# A helical minibinder for a Eubacteriales C1q domain protein

A lone tryptophan is the only aromatic side chain at this site on the target, a C1q domain protein from Eubacteriales. The strands around it mix leucine, isoleucine and valine with serine and amide side chains, and proline-bearing loops border them.

Target sequence: MQVQLQGSSGGTVANNVNVLFDTVINSPSANITYNAGTGTFFVQQPGNYLISWWVNTDGAGAETTVNFGIRVLSGSVFPSVFASSPSPVTTLQLNGSVLLTVTGTPTTFSLFNNSGATVSYGTSDVQANLVIIGLT

The starting binder has 70 residues, with two helices joined by a loop: SKELRDQLYQFLQQNQQNLKNLEDMLRRVQQRGQGGEGERDREAAIEHLRRQIEQQQQLNRAVLELLRQS

Predicted starting complex, target first:
Amino acid sequence: MQVQLQGSSGGTVANNVNVLFDTVINSPSANITYNAGTGTFFVQQPGNYLISWWVNTDGAGAETTVNFGIRVLSGSVFPSVFASSPSPVTTLQLNGSVLLTVTGTPTTFSLFNNSGATVSYGTSDVQANLVIIGLT
Amino acid sequence: SKELRDQLYQFLQQNQQNLKNLEDMLRRVQQRGQGGEGERDREAAIEHLRRQIEQQQQLNRAVLELLRQS
């Protein structure tokens, strides 16, 4: 599955809020589903998964670094994978990847703002991208 | 499987476009010429973008290895 955020050029995401990807680029299997209202992904089968994501950001305010990561909301437990900006006032892309072993199903996860402040999205045509691929 | 390979190829295509965007961001930051405190922020941004480019390139290599095995 691949999803993108395309409708939030110059928009924001609050602290502890999920990135709300608004565009499904590809969804080849019913095993992986996405709820655009909540920003949540559902994985229905055990196995190994590749998750790769990026977010174009325009900063979080003068005193706060930008931080985004994957959180598991239910099902299998994984280490959270986070990416941080090097400084508070930076127009940058953050990216991360994780190899995920799903053992309990359904497993639910999201990409979220963990910065401690509201983050501005970049002004590019695509503000965020997430890919999840079942390897097994 | 054909479905897995199709997804991995699509991922590589999208990641190549993202690498181009990161390289464009890096060029813009490098061209901004600043001294003093602005120079420290510029240097930090350059280092971050180089690290992000390297991470995306490493991910591409890992995906290419998966394609070779599939």

All structures and effects on binding described here are computed predictions, not measurements.

At the start, binder helix 1 lays Phe11 against target Ser52, Val131 and Ile133, and Asn18 against target Trp54 and Gln93. Helix 2 follows the target strand from Leu92 to Asn95. Each mutant is built on and compared with the template, meaning the best design so far.

## 1. Q7E/Q14D

The Q7E/Q14D mutation is predicted to boost affinity for the target. In helix 1, binder Glu7 rests on target Pro28 and Ile133 just as the glutamine does. Binder Gln14 only grazes target Gln2 and Gln4, whereas Asp14 hydrogen-bonds to Gln2, a natural pairing of a carboxylate with an amide donor. Elsewhere, binder Leu4 gains contact with target Leu135, and binder Gln10 loses its hydrogen bond to target Asn26. This comparison cannot divide the credit, and both substitutions enter the template.

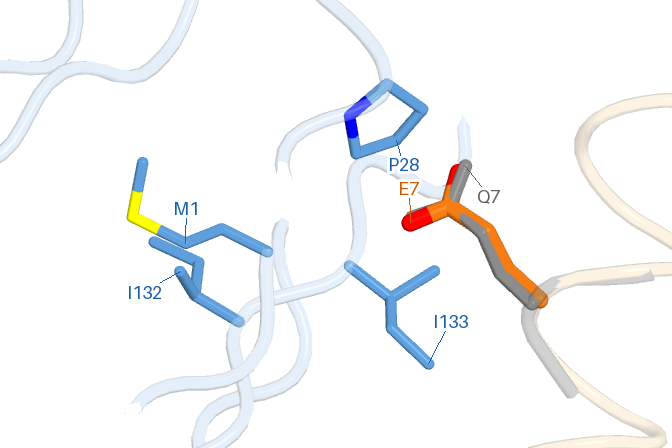
Q7E is shown with the old side chain in gray, the new one in orange, and target Met1, Pro28, Ile132 and Ile133 in blue. Only one of the repeated predictions is pictured each time, with dashes for its possible hydrogen bonds; the text goes by what most predictions agree on, which may be fewer bonds.

## 2. E7M/L59N

The predicted binding call for E7M/L59N is a large loss. In the template, binder Glu7 lies against target Pro28 and Ile133, and binder Leu59, in helix 2, against target Ser97. The mutant cannot be placed reliably on the target, so there are no new contacts to read. Losing the charge at 7 or the hydrophobic, helix-favoring leucine at 59 could be responsible. The template is unchanged.

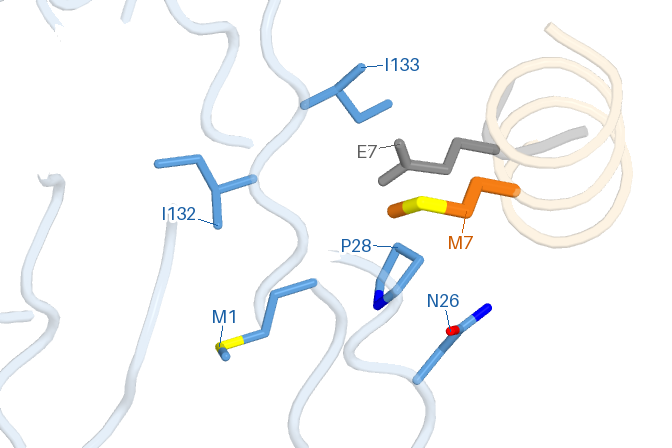
E7M is shown with target Met1, Asn26, Pro28, Ile132 and Ile133.

## 3. F11H/L22W

In the F11H/L22W mutant, the modelled bond with the target is far weaker than in the template. Binder Phe11 normally covers target Ser52, Val131 and Ile133, while binder Leu22, further along helix 1, meets target Gln93. No dependable arrangement emerges for the mutant. Histidine may be too polar for the mostly aliphatic patch, or tryptophan too bulky at 22, and neither is kept.

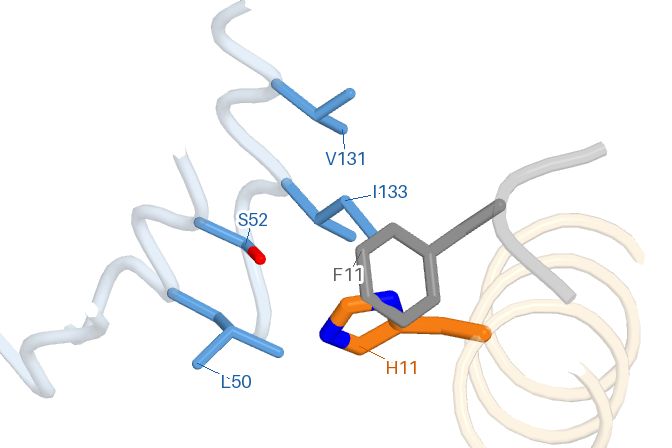
F11H is shown with target Leu50, Ser52, Val131 and Ile133.

## 4. E3Q

Relative to the template, E3Q is predicted to bind better. Binder Glu3, near the start of helix 1, has no consistent contact with the target, and Gln3 only brushes target Pro28 and Ser29. So light a touch hardly explains the gain, although removing a negative charge one turn from binder Glu7 may ease repulsion within the helix. Gln3 joins the template.

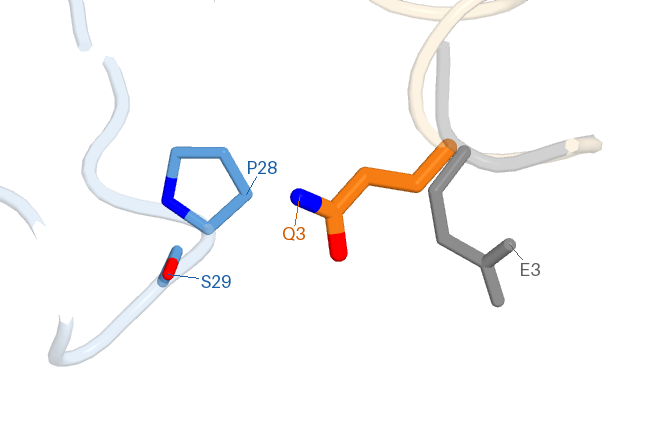
E3Q is shown with target Pro28 and Ser29.

## 5. D14Q

The D14Q mutation severely compromises predicted affinity. Restoring the starting glutamine reduces the hydrogen bond with target Gln2 to simple contact. Binder Gln10 regains its hydrogen bond to target Asn26, while binder Leu59 leaves target Ser97. This reversion isolates Asp14 as valuable, plausibly because a short carboxylate is well placed to accept from the target amide. The template keeps its aspartate.

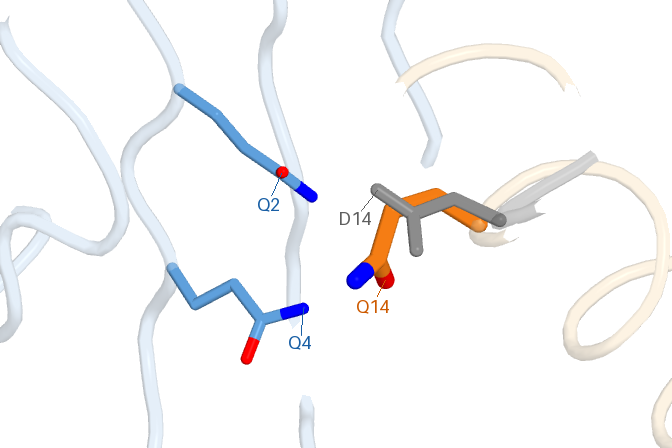
D14Q is shown with target Gln2 and Gln4.

## 6. G38L/D41K

The computed binding call for G38L/D41K is a gain. Both positions lie early in helix 2. Binder Leu38 skims target Val89, where glycine has no lasting contact. Binder Asp41 scarcely reaches that valine, but Lys41 lies against it and forms a salt bridge with target Glu63. Binder His48 also gains a hydrogen bond to the backbone of target Ser84. The charge pairing may help, as may a steadier helix once glycine is replaced. Both substitutions are carried forward.

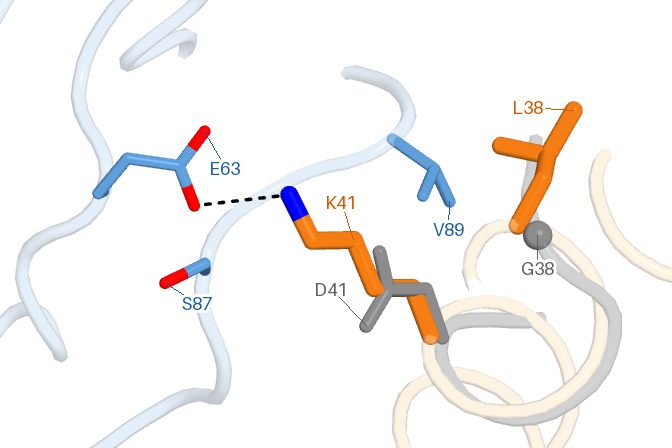
G38L/D41K is shown with target Glu63, Ser87 and Val89.

## 7. M25T/Q56H

With M25T/Q56H, binding is expected to be much weaker than in the template. Binder Met25, in helix 1, spans target Leu92 and Gln93, while the shorter threonine merely grazes target Thr91. In helix 2, binder His56 preserves the glutamine's contact and hydrogen bond with target Asn95. Hydrogen bonds vanish from binder His48 to target Ser84 and from binder Gln52 to the side chain of target Asn95. Lost reach at 25 is a likely cause, though it is not isolated, and the pair is dropped.

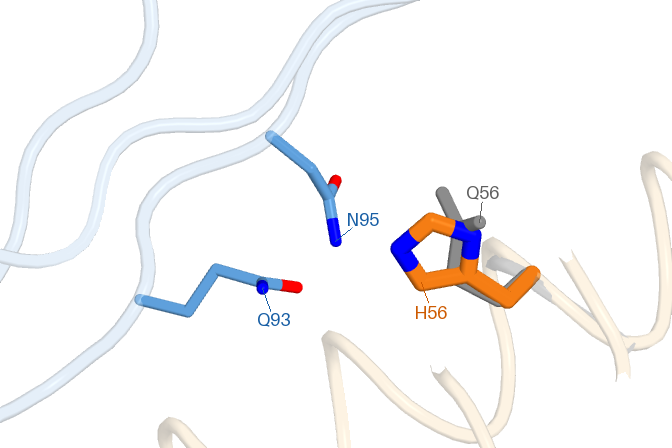
Q56H is shown with target Gln93 and Asn95.

## 8. N18E/Q55V

Relative to the template, N18E/Q55V is predicted to bind far worse. Binder Glu18 still touches target Trp54 but lacks the asparagine's hydrogen bond to target Gln93, perhaps because a carboxylate cannot donate as an amide can. Binder Val55 gives up the glutamine's faint contact with target Asn95. Other helix 2 residues lose packing against target Pro86, Val89 and Asn95, although binder Leu59 gains target Leu50. The template stands.

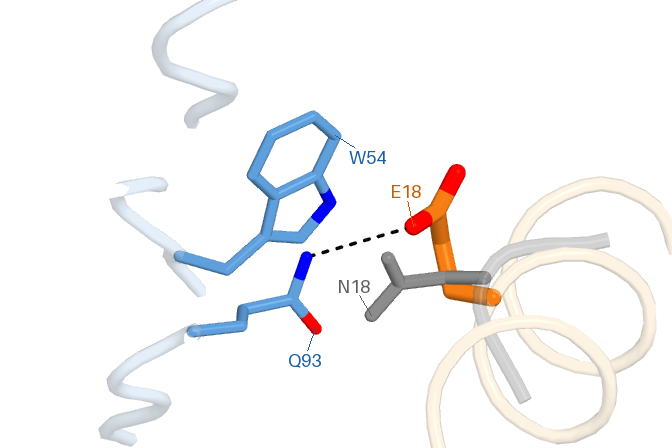
N18E is shown with target Trp54 and Gln93.

## 9. R32M/L49Y

The R32M/L49Y mutation compromises modelled affinity. In the binder loop, Met32 loses the arginine's hydrogen bond to the backbone of target Val89. In helix 2, binder Tyr49 keeps the leucine's contact with target Leu92 and adds a hydrogen bond to the backbone of target Gln93. However, binder Ala45 leaves target Leu92, binder His48 leaves target Pro86, and binder Asn18 trades target Trp54 for a hydrogen bond to target Asn95. The larger ring may displace its neighbors, and neither substitution is retained.

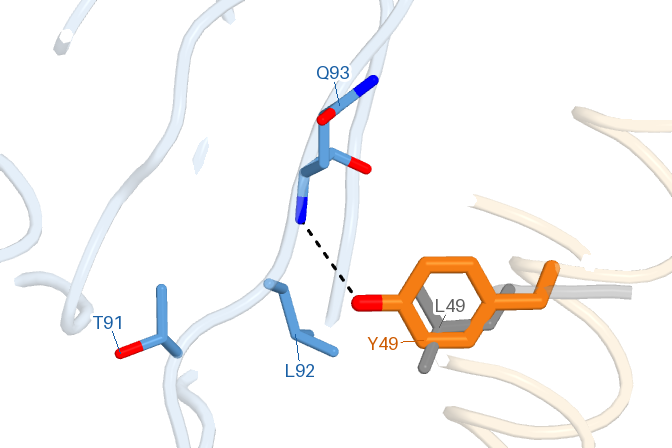
L49Y is shown with target Thr91, Leu92 and Gln93.

## 10. H48S/Q52A

For H48S/Q52A, the prediction is a large loss of binding. Binder His48, midway along helix 2, nestles against target Ser85, Pro86 and Leu92 and hydrogen-bonds to the backbone of target Ser84 and Gln93. Binder Gln52 lies over target Leu94 and Asn95, bonding to the latter's backbone and side chain. Serine and alanine make only glancing contacts, and binder Met25, Ala45 and Gln56 lose interactions too. Side chains this short probably cannot bridge to the strand, and the template is unchanged.

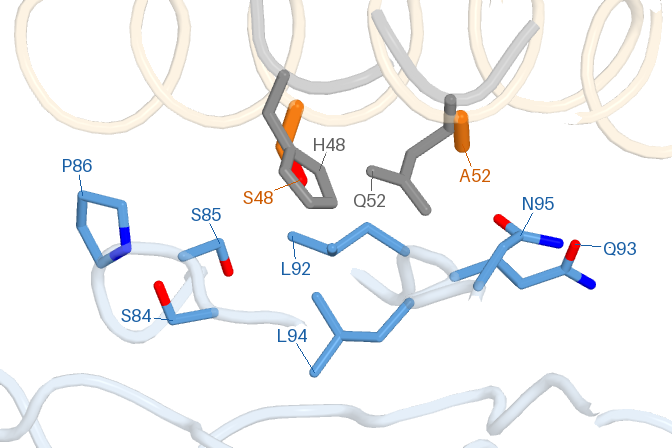
H48S/Q52A is shown with target Ser84, Ser85, Pro86, Leu92, Gln93, Leu94 and Asn95.

## 11. Q3W/R32W

In the Q3W/R32W mutant, the computed bond with the target is weaker than in the template. Binder Trp3 loses the glutamine's light touch on target Pro28 and Ser29. Binder Trp32 leans on target Ser87 in place of the arginine's hydrogen bond to target Val89. Binder His48 loses its bond to target Ser84, and binder Gln56 disengages from target Asn95. Neither ring appears to find a hydrophobic pocket, and neither is kept.

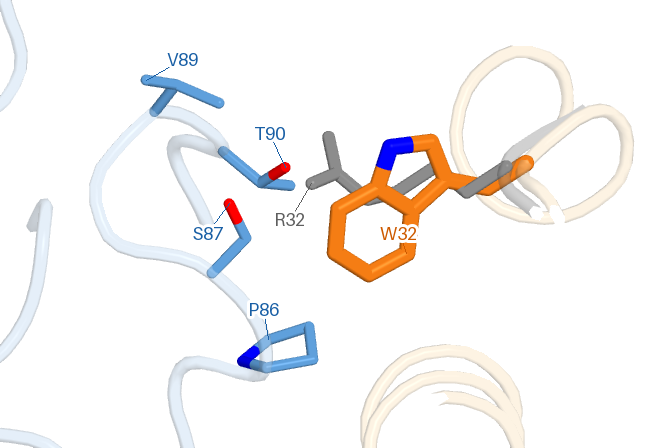
R32W is shown with target Pro86, Ser87, Val89 and Thr90.

## 12. E7I/L22D

Compared with the template, E7I/L22D is expected to bind far worse. Binder Glu7 in the current template hydrogen-bonds to the backbone of target Met1 as well as touching target Pro28 and Ile133. An isoleucine side chain cannot make that bond, and aspartate at 22 puts a short, charged group where leucine meets target Gln93. The mutant's placement is too uncertain to check either explanation, and it is set aside.

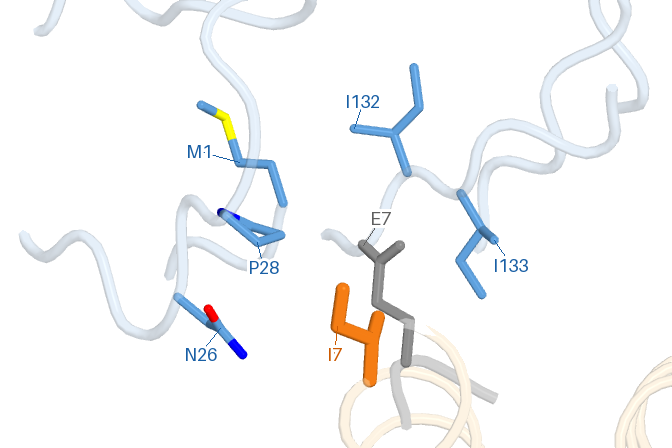
E7I is shown with target Met1, Asn26, Pro28, Ile132 and Ile133.

## 13. E7R/L22M

The E7R/L22M mutation sharply lowers predicted affinity. Binder Arg7 loses target Met1 and Pro28 and hardly reaches target Ile133, whereas binder Met22 preserves the contact with target Gln93. Binder Gln56 also parts from target Asn95. The contacts point toward the charge reversal, since arginine may be unwelcome near the target chain's amino terminus, but a cost from methionine cannot be excluded. The template stays.

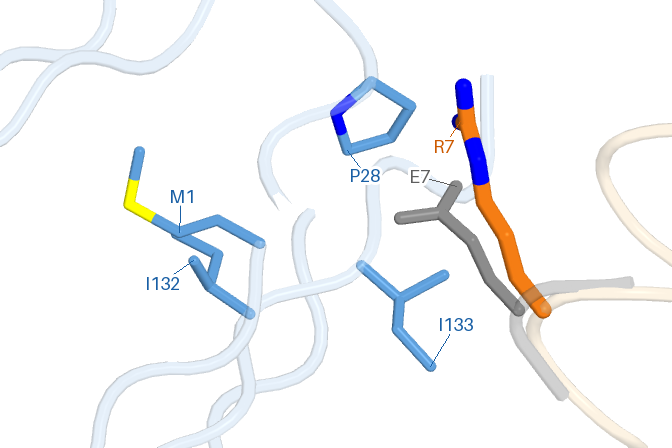
E7R is shown with target Met1, Pro28, Ile132 and Ile133.

## 14. R32A/K41A

The predicted binding call for R32A/K41A is essentially no change. Binder Ala32 loses the hydrogen bond to the backbone of target Val89. Binder Ala41 still touches that valine but has no salt bridge to target Glu63. These polar contacts therefore seem dispensable, perhaps because water competes for them. The gain in mutant 6 may owe more to Leu38 or to removing Asp41, and losing Arg32 is unlikely by itself to explain mutants 9 and 11. The template keeps Arg32 and Lys41.

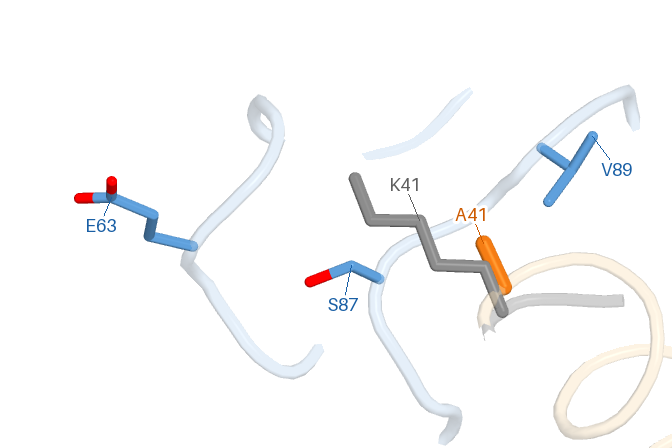
K41A is shown with target Glu63, Ser87 and Val89.

## 15. L22A

In the L22A mutant, modelled binding is far weaker than in the template. Alanine no longer reaches target Gln93, and binder Asn18 and Met25 lose their hydrogen bond and packing, respectively, with the same residue. Binder Arg32 also releases target Val89. New contacts from binder Phe11 to target Leu50 and from binder Asn18 to target Trp54, the latter a hydrogen bond, do not compensate. Leucine's bulk appears to seat this stretch of helix 1, and it remains in the template.

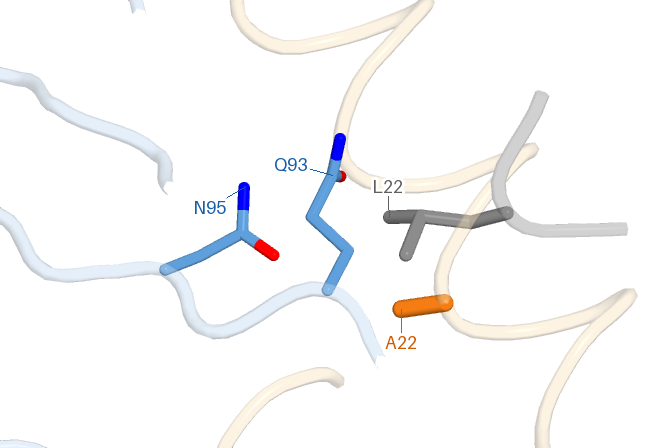
L22A is shown with target Gln93 and Asn95.

## 16. H48S

Relative to the template, H48S alone is predicted to bind far worse. Binder Ser48 keeps the hydrogen bond to the backbone of target Ser84, but loses the one to target Gln93 and the ring's packing against target Ser85, Pro86 and Leu92. Binder Arg32, Ala45 and Gln52 also shed contacts, while binder Phe11 and Leu59 pick up target Leu50. Histidine evidently offers a bulk and span that a hydroxyl cannot, and its removal could suffice to explain mutant 10. His48 stays.

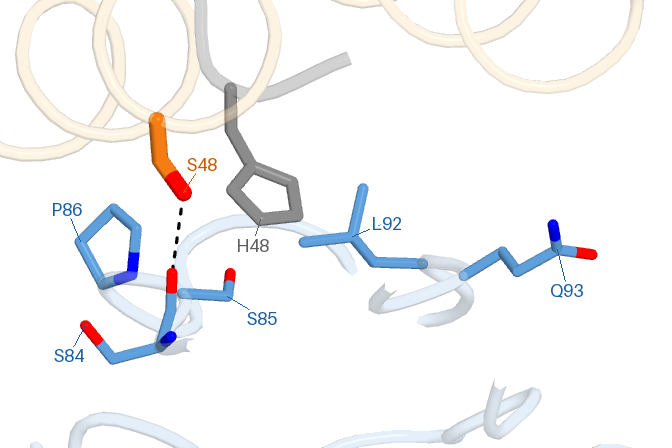
H48S is shown with target Ser84, Ser85, Pro86, Leu92 and Gln93.

## 17. A45I/Q52R

The A45I/Q52R mutation greatly compromises computed affinity. Binder Ile45 touches target Leu92, as alanine does. Binder Arg52 retains packing and the backbone hydrogen bond at target Asn95, but loses the side-chain bond and the contact with target Leu94. Binder Glu37 gains target Val89, while binder Leu8, Arg32 and Ala44 lose target Ile133, Val89 and Pro86, respectively. Extra bulk at either position may shift the binder, and neither substitution is adopted.

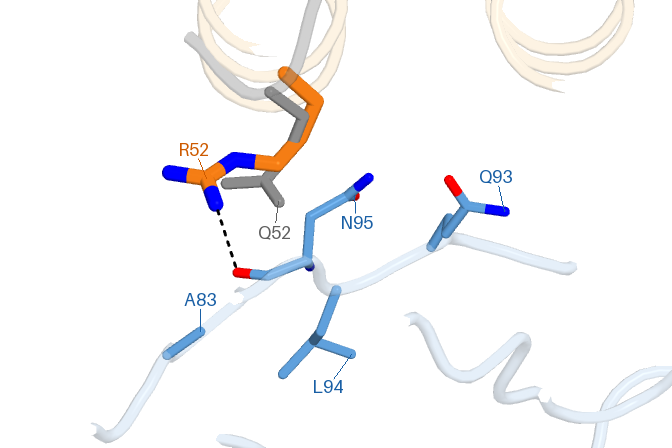
Q52R is shown with target Ala83, Gln93, Leu94 and Asn95.

## The final design and what the target wants

The best design is mutant 6, which carries E3Q/Q7E/Q14D/G38L/D41K. It is predicted to bind far better than the starting binder, with a confidently modelled interface.

Final sequence: SKQLRDELYQFLQDNQQNLKNLEDMLRRVQQRGQGGELERKREAAIEHLRRQIEQQQQLNRAVLELLRQS

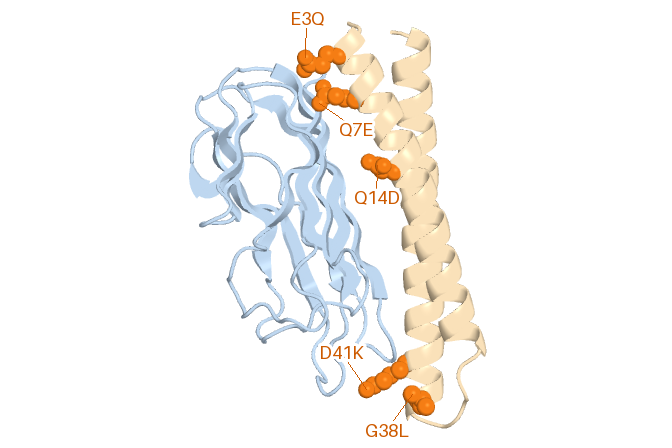
The whole final complex is shown with the target in pale blue, the binder in pale orange, and side chains that differ from the start as orange spheres.

The predictions favor a binder that gathers both helices around target Leu92 to Asn95 while helix 1 extends to target Gln2 and Ile133. Single substitutions give the firmest guidance: a short carboxylate at binder position 14 for target Gln2, leucine's hydrophobic bulk at 22 for target Gln93, and a histidine ring at 48 that both packs and bonds to target backbone. Glutamine is also preferred over glutamate at 3.

Paired substitutions more tentatively support an acidic Glu7, an aromatic Phe11, a long nonpolar Met25 and the amides Asn18 and Gln52 on the binder. The polar contacts of binder Arg32 and Lys41 appear optional. The predictions argue against shortening the central side chains and, less directly, against replacing the acid at 7 with a hydrophobic or basic residue or adding bulk at 45, 49 and 52, where helix 2 already meets the target strand.